# Reworking a helical minibinder against the Xre transcriptional regulator

The binder covered a long, largely nonpolar surface on the HTH-type transcriptional regulator Xre from an Anaerolineae bacterium. Leucine, isoleucine, valine and phenylalanine side chains from several helices and a connecting loop formed this surface, with acidic residues scattered along it.

Target sequence: MRGDRLRAIREARKLTREDLALRTGVSEKQLYRYENETSDPTADALTRLAVELEVSIDYLVGLVENPTDHLREDELSPMERRLIQAVRQGLITEALKAFAMLSEKGD

The starting design was an 87-residue minibinder with three helices: SSAAMRAWIKRQVRLLRLAERELSDLFRSGGIEATREIRRAQRRLVRLLRRFARELDRLSDDEFRRAYREIARAFARFLEVIAEAQQ

All structures and binding effects described here were computed, and none was measured. At each step, a script made substitutions in the incumbent, the best design so far, and the result was compared with that incumbent.

## Step 1: Leu56 to Phe

Changing Leu56 to Phe in binder helix 2 left the modelled interaction about the same. The leucine had rested on target Leu63, whereas the larger ring found no stable partner. The pose shifted, and binder Val13 lost its contact with Leu63, while binder Arg14 lost its packing and salt bridge with target Asp58. Why these losses cost so little was unclear. The starting design remained the incumbent.

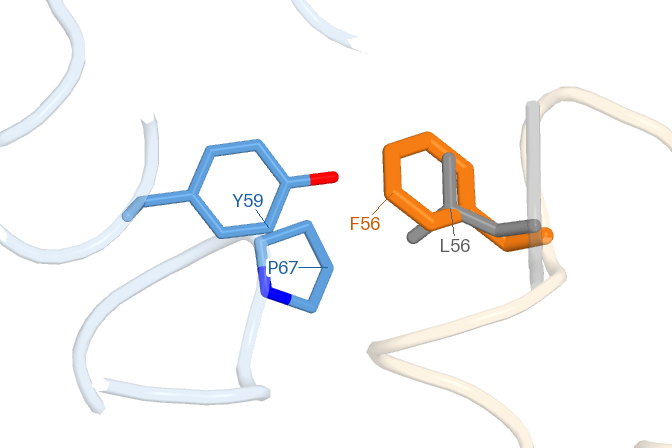
Leu56 to Phe near target Tyr59 and Pro67, with the old binder overlaid on the new pose, the old side chain gray, the new one orange and target residues blue. Only one of the repeated predictions is pictured each time, with dashes for its possible hydrogen bonds; the discussion ignores those that don't recur across predictions.

## Step 2: Val46 to Glu

With Val46 changed to Glu in helix 2, the modelled interaction got stronger. The valine had made no lasting target contact, and the glutamate only grazed target Ala43. Nearby, the salt bridge to target Asp40 passed from binder Arg50 to Arg54, while binder Gln12 and Arg14 lost hydrogen bonds to the target. Any benefit was probably indirect, perhaps through rearranging the helix's arginines. This design became the incumbent.

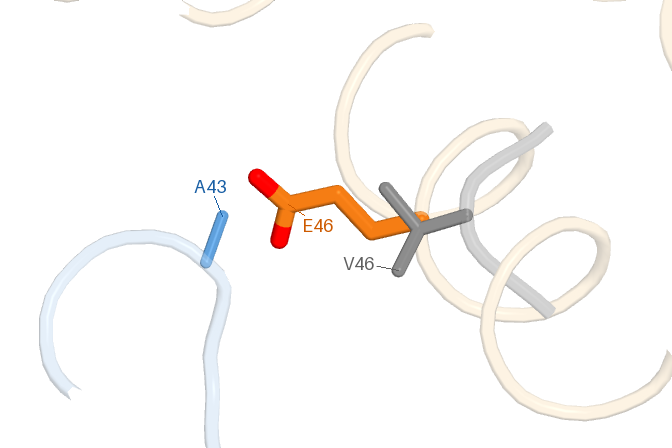
Val46 to Glu beside target Ala43.

## Step 3: Glu46 to His

Replacing the new Glu46 with His made the modelled interaction far weaker. The light touch on target Ala43 disappeared, but that hardly explained so large a drop, since valine had lacked a steady contact too. The position may have been sensitive to charge and shape within the binder itself. Glu46 stayed.

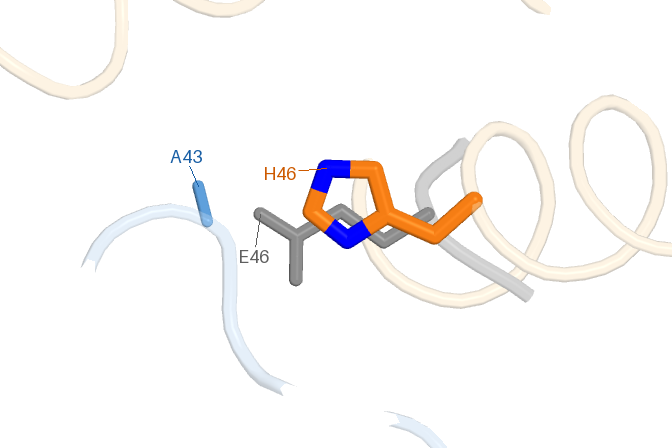
Glu46 to His beside target Ala43.

## Step 4: Glu22 to Thr

Glu22 to Thr, in helix 1, made little difference to the modelled interaction. The glutamate had packed against target Arg88 and formed a salt bridge with it. Threonine gave up the charge pair but packed against both Val87 and Arg88, and binder Arg14 regained a hydrogen bond to the backbone of target Asp69. These gains may have offset the loss, and the incumbent was kept.

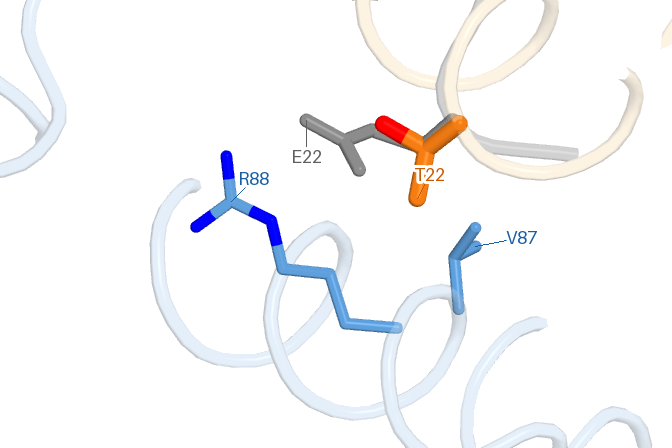
Glu22 to Thr with target Val87 and Arg88.

## Step 5: Arg11 to Lys

The modelled interaction held steady when Arg11 in helix 1 became Lys. Both side chains donated a hydrogen bond to the backbone of target Glu75 and formed a salt bridge with target Glu80, so either long, positive side chain seemed adequate. Added contacts from binder Gln12, Arg14 and Leu15 brought no clear advantage, and Arg11 was retained.

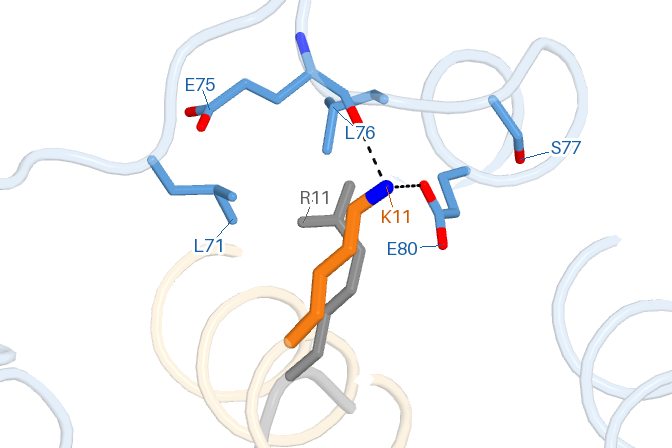
Arg11 to Lys among target Leu71, Glu75, Leu76, Ser77 and Glu80.

## Step 6: Leu26 to Met

Substituting Met for Leu26 in helix 1 weakened the modelled interaction. Leucine had lain against target Arg88, while the more flexible methionine lay against Gly90, which has no side chain to pack on. Binder Ile32 also lost its packing with target Ile92. Poorer nonpolar contact may have outweighed a new salt bridge from binder Asp57 to target Arg2. The substitution was dropped.

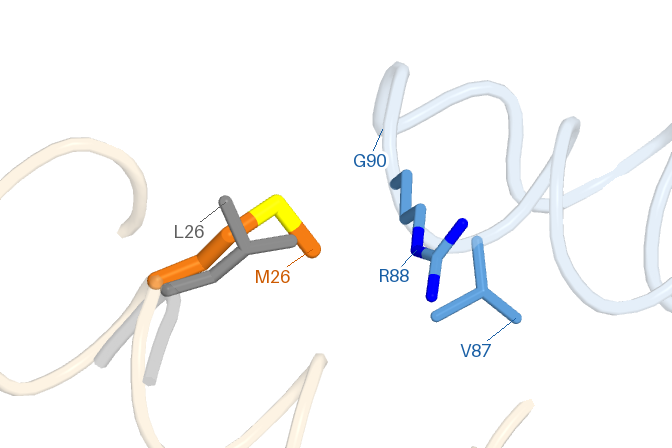
Leu26 to Met with target Val87, Arg88 and Gly90.

## Step 7: Leu15 to Val and Leu23 to Tyr

Leu15 to Val and Leu23 to Tyr, both in helix 1, together gave a weaker modelled interaction. Leu15 had reached target Leu71, Glu80, Leu83 and Ile84, but the shorter valine reached only Leu71 and Glu80. Tyr23 kept the leucine's contact with target Val87 and added Ile92, which binder Ile32 no longer packed against. An underfilled hydrophobic patch at position 15 was a plausible cause, though the two effects could not be separated. Neither substitution was kept.

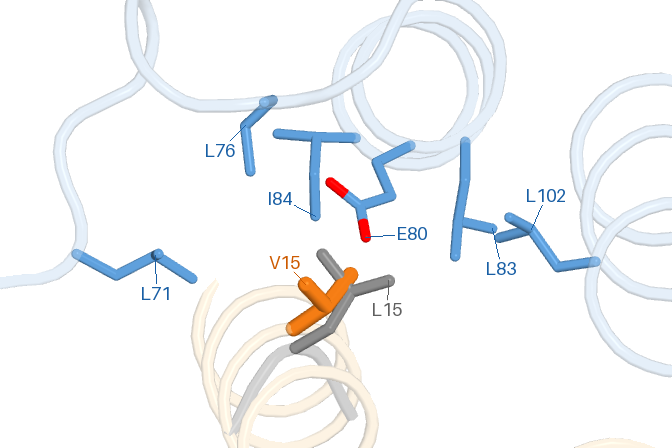
Leu15 to Val among target Leu71, Leu76, Glu80, Leu83, Ile84 and Leu102.

## Step 8: Arg17 to Leu

When Arg17 in helix 1 became Leu, the modelled interaction grew stronger. The arginine had packed against target Val61, and the leucine only brushed Asp58, Val61 and Leu63. In helix 2, binder Glu46 and Arg50 gained hydrogen bonds to the backbones of target Ala43 and Pro41, respectively, and binder Ala53 settled against target Leu63. Binder Leu15 lost its contact with target Leu71.

Removing a bulky charged group from this mostly nonpolar patch may have let helix 2 sit better. The new incumbent carried Glu46 and Leu17.

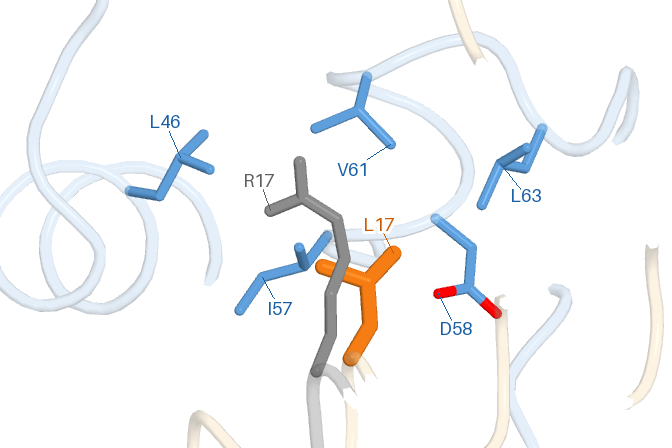
Arg17 to Leu among target Leu46, Ile57, Asp58, Val61 and Leu63.

## Step 9: Leu23 to Phe

Leu23 to Phe produced no real change in the modelled interaction. Like tyrosine earlier, the ring kept the contact with target Val87 and extended to Ile92. That an aromatic residue fitted here cast more suspicion on Val15 in step 7, although both the ring and the surrounding design differed. The incumbent kept Leu23.

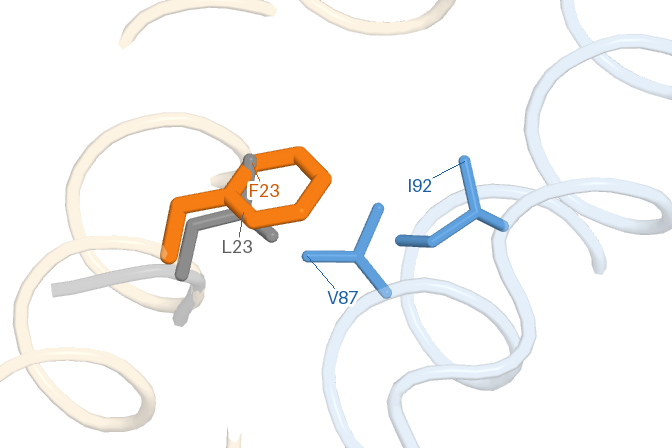
Leu23 to Phe with target Val87 and Ile92.

## Step 10: Arg50 to Tyr and Ala83 to Leu

Pairing Arg50 to Tyr in helix 2 with Ala83 to Leu in helix 3 strengthened the modelled interaction. Tyr50 preserved the arginine's packing on target Asp40 and Leu46 and its hydrogen bond to the Pro41 backbone, and it also reached Val61. Binder Leu83 met target Ile92, as alanine had, but with a larger nonpolar side chain. Elsewhere, binder Glu22 and Ala53 gained packing, while Ile32 lost packing and Glu46 lost its hydrogen bond.

Tyrosine combines a broad ring with a hydrogen-bond donor, which plausibly suited this mixed surface, but the credit could not be divided between the substitutions. Both entered the incumbent.

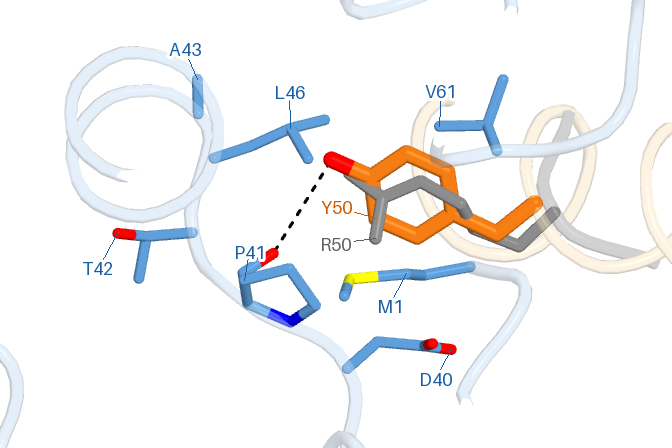
Arg50 to Tyr among target Met1, Asp40, Pro41, Thr42, Ala43, Leu46 and Val61.

## Step 11: Trp8 to Arg and Arg21 to Val

Trp8 to Arg with Arg21 to Val, both in helix 1, left the modelled interaction roughly level. Tryptophan had lain against target Gly106, and arginine found no steady partner. Val21 packed on target Ile57 just as Arg21 had, suggesting that this contact needed only nonpolar atoms. Neighbouring contacts were reshuffled, with binder Tyr50 trading target Leu46 for Met1. The incumbent stood.

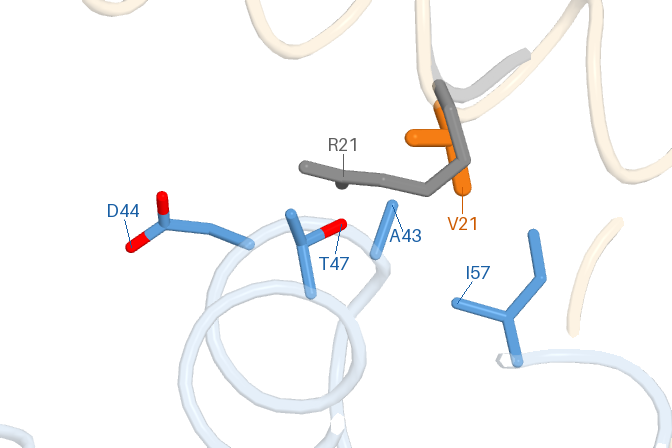
Arg21 to Val with target Ala43, Asp44, Thr47 and Ile57.

## Step 12: Asp57 to Lys

Reversing a charge in helix 2, Asp57 to Lys, had little effect on the modelled interaction. The aspartate had sat close to the similarly charged target Glu65, and lysine turned that pairing into a salt bridge. Charge pairs exposed to water often contribute little, which may have been the case here. The substitution was not carried forward.

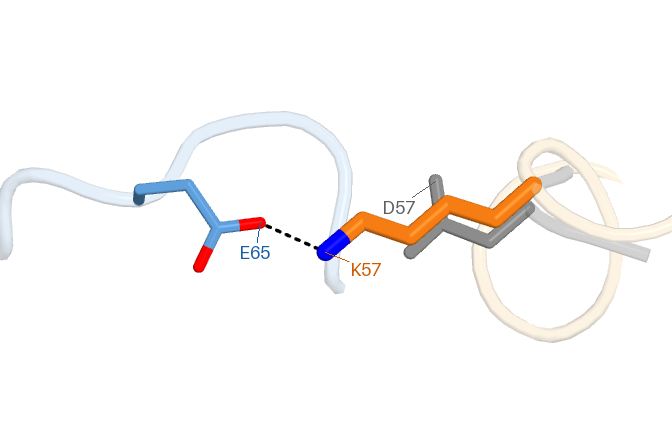
Asp57 to Lys beside target Glu65.

## Step 13: Lys10 to Arg

After Lys10 in helix 1 was changed to Arg, the modelled interaction was much as before. Each side chain only skimmed target Leu63, so the exchange kept the same charge in a marginal position. New packing between binder Leu18 and target Leu71 brought no evident gain, and Lys10 remained.

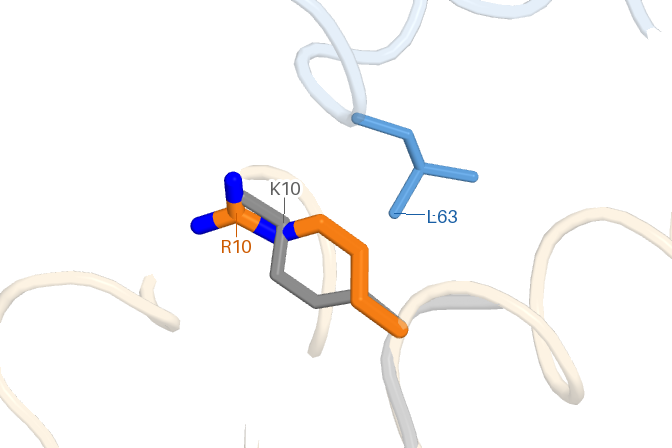
Lys10 to Arg beside target Leu63.

## Step 14: Ser24 to Asn and Tyr50 to Asp

Ser24 to Asn in helix 1, combined with Tyr50 to Asp, made the modelled interaction weaker. Asn24 grazed target Ala43, as serine had, and also Asp44. Asp50 gave up the tyrosine's packing on target Asp40, Leu46 and Val61 and its hydrogen bond to Pro41. It bonded to the target Met1 backbone instead and put a negative charge near Asp40. Binder Val13, Leu17 and Arg21 lost packing too.

Lost surface and charge repulsion made position 50 the likelier cause, though it was not tested alone. The incumbent was unchanged.

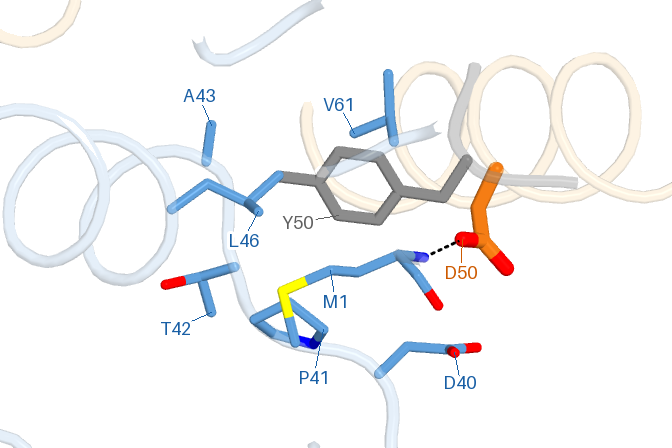
Tyr50 to Asp among target Met1, Asp40, Pro41, Thr42, Ala43, Leu46 and Val61.

## Step 15: Trp8 to Arg

On its own, Trp8 to Arg neither strengthened nor weakened the modelled interaction appreciably. The contact with target Gly106 again vanished without a replacement, so it appeared dispensable. This also suggested that step 11 had not concealed large, opposing effects. Trp8 stayed in the incumbent.

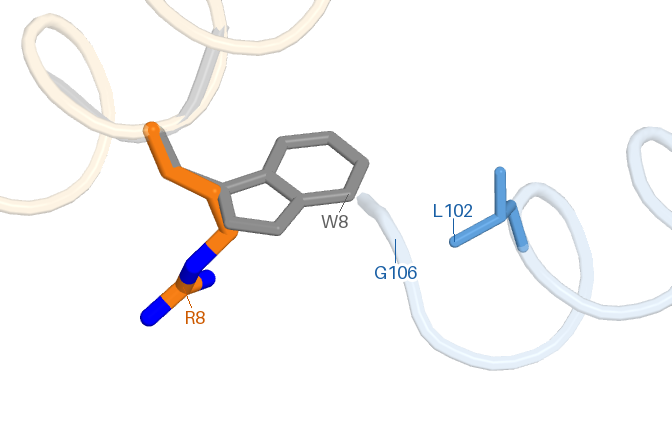
Trp8 to Arg near target Leu102 and Gly106.

## Step 16: Ala76 to Val

Ala76 to Val in helix 3 left the modelled interaction essentially where it was. Both residues packed against target Phe99, while the variant lost the contact between binder Glu80 and target Leu96. There seemed to be room for a slightly larger nonpolar group but no reward for it, so Ala76 was kept.

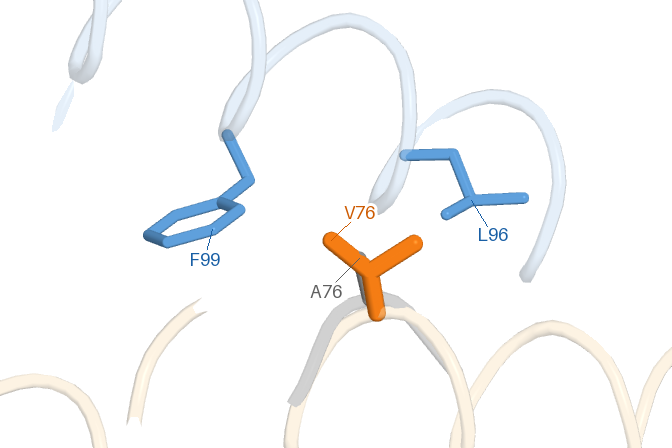
Ala76 to Val with target Leu96 and Phe99.

## Step 17: Ala53 to Gly and Glu84 to Arg

The modelled interaction was about the same with Ala53 to Gly in helix 2 and Glu84 to Arg in helix 3. The alanine had nestled against target Val61, Gly62 and Leu63, whereas glycine only lightly touched these and Arg2. Neither residue at binder position 84 held a target contact. New packing from binder Leu17 to target Val61 and from Tyr50 to Met1 may have compensated for the missing methyl group. Neither substitution was adopted.

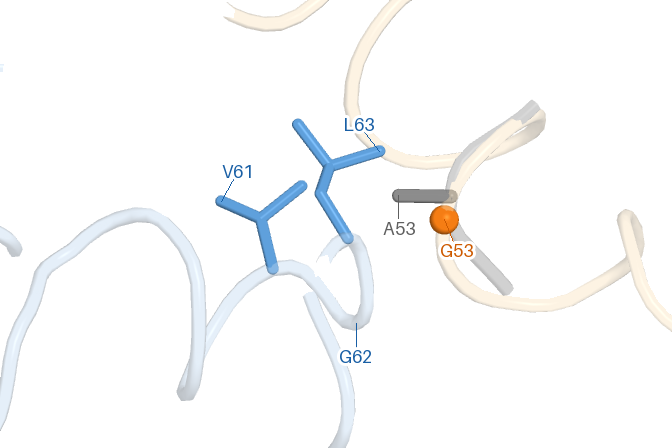
Ala53 to Gly against target Val61, Gly62 and Leu63.

## Step 18: Ile32 to Leu

Exchanging Ile32 for Leu in a binder loop did little to the modelled interaction. In this incumbent, isoleucine made only glancing contact with target Gly90 and Ile92, and leucine made no steady contact. There was apparently little to lose, and Ile32 stayed.

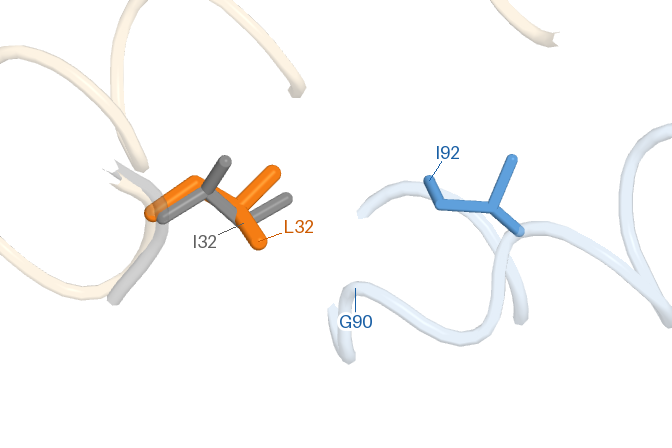
Ile32 to Leu near target Gly90 and Ile92.

## Step 19: Leu26 to Ile and Ala53 to Arg

With Leu26 changed to Ile and Ala53 to Arg, the modelled interaction became far weaker. Ile26 still packed on target Arg88, but Arg53 kept only Val61 of the alanine's partners, losing Gly62 and Leu63. Binder Leu17, Glu22 and Tyr50 also lost packing on target Ile57, Val87 and Leu46, respectively.

A long, charged side chain probably could not fit where alanine and glycine had. Ile26 may have contributed as well, since its position had proved sensitive to methionine. Both substitutions were discarded.

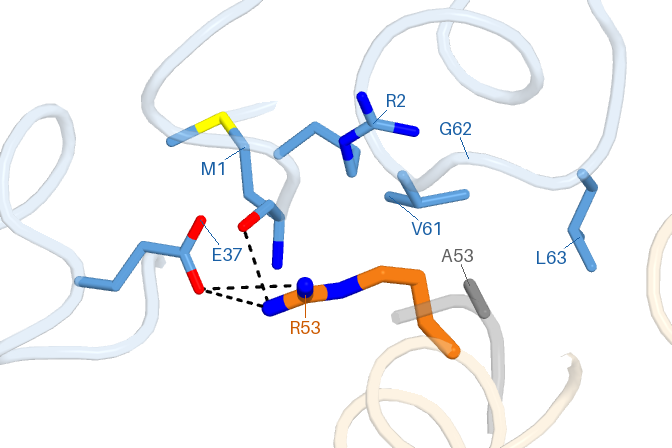
Ala53 to Arg with target Met1, Arg2, Glu37, Val61, Gly62 and Leu63.

## The final design

The best design came from step 10 and carried Arg17 to Leu, Val46 to Glu, Arg50 to Tyr and Ala83 to Leu. Its modelled interaction was far stronger than that of the starting design, and its interface was predicted with confidence.

Final sequence: SSAAMRAWIKRQVRLLLLAERELSDLFRSGGIEATREIRRAQRRLERLLYRFARELDRLSDDEFRRAYREIARAFARFLEVILEAQQ

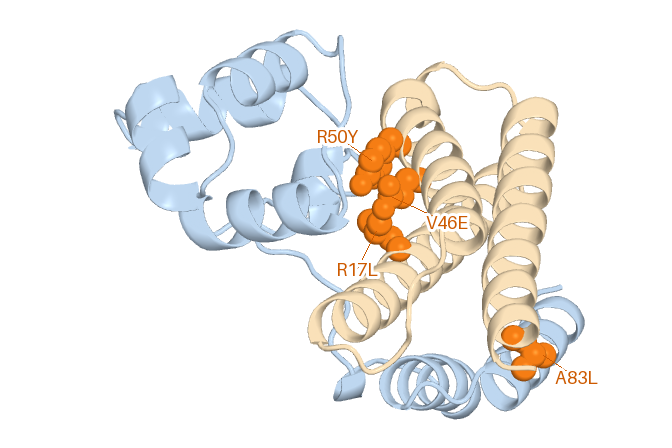
The whole final complex, with the target pale blue, the binder pale orange and the side chains that differ from the start as orange spheres.

## What this target wants from a binder

The predictions favored close, largely nonpolar packing around target Leu46, Ile57, Val61 and Leu63. On the binder, that meant leucine over arginine at position 17, a small residue at 53, and a large side chain able to donate a hydrogen bond, such as tyrosine, at 50. The evidence for positions 50 and 53 came from paired substitutions. Glutamate was preferred at binder position 46, for reasons the contacts left unclear.

Further along, the favored design placed Leu15 and Leu18 on the patch around target Ile84, and Leu23 and Leu26 on target Val87 and Arg88. Binder Leu16, Phe75, Leu79, Ile82 and Leu83 covered the stretch from target Ile92 to Phe99. Positive side chains at binder positions 11, 14, 28 and 54 paired with target Glu80, Asp58 and Asp69, Asp44, and Asp40, respectively. Many of these positions were never varied, so their roles rested on the predicted structure alone.

The predictions argued against histidine at binder position 46 and methionine at 26 and, less directly, against arginine at 53, aspartate at 50 and shortening Leu15. Adding a salt bridge at position 57 or removing one at 22 changed little, so the modelled interaction appeared to depend more on side chains fitting the nonpolar surface than on extra charge pairs.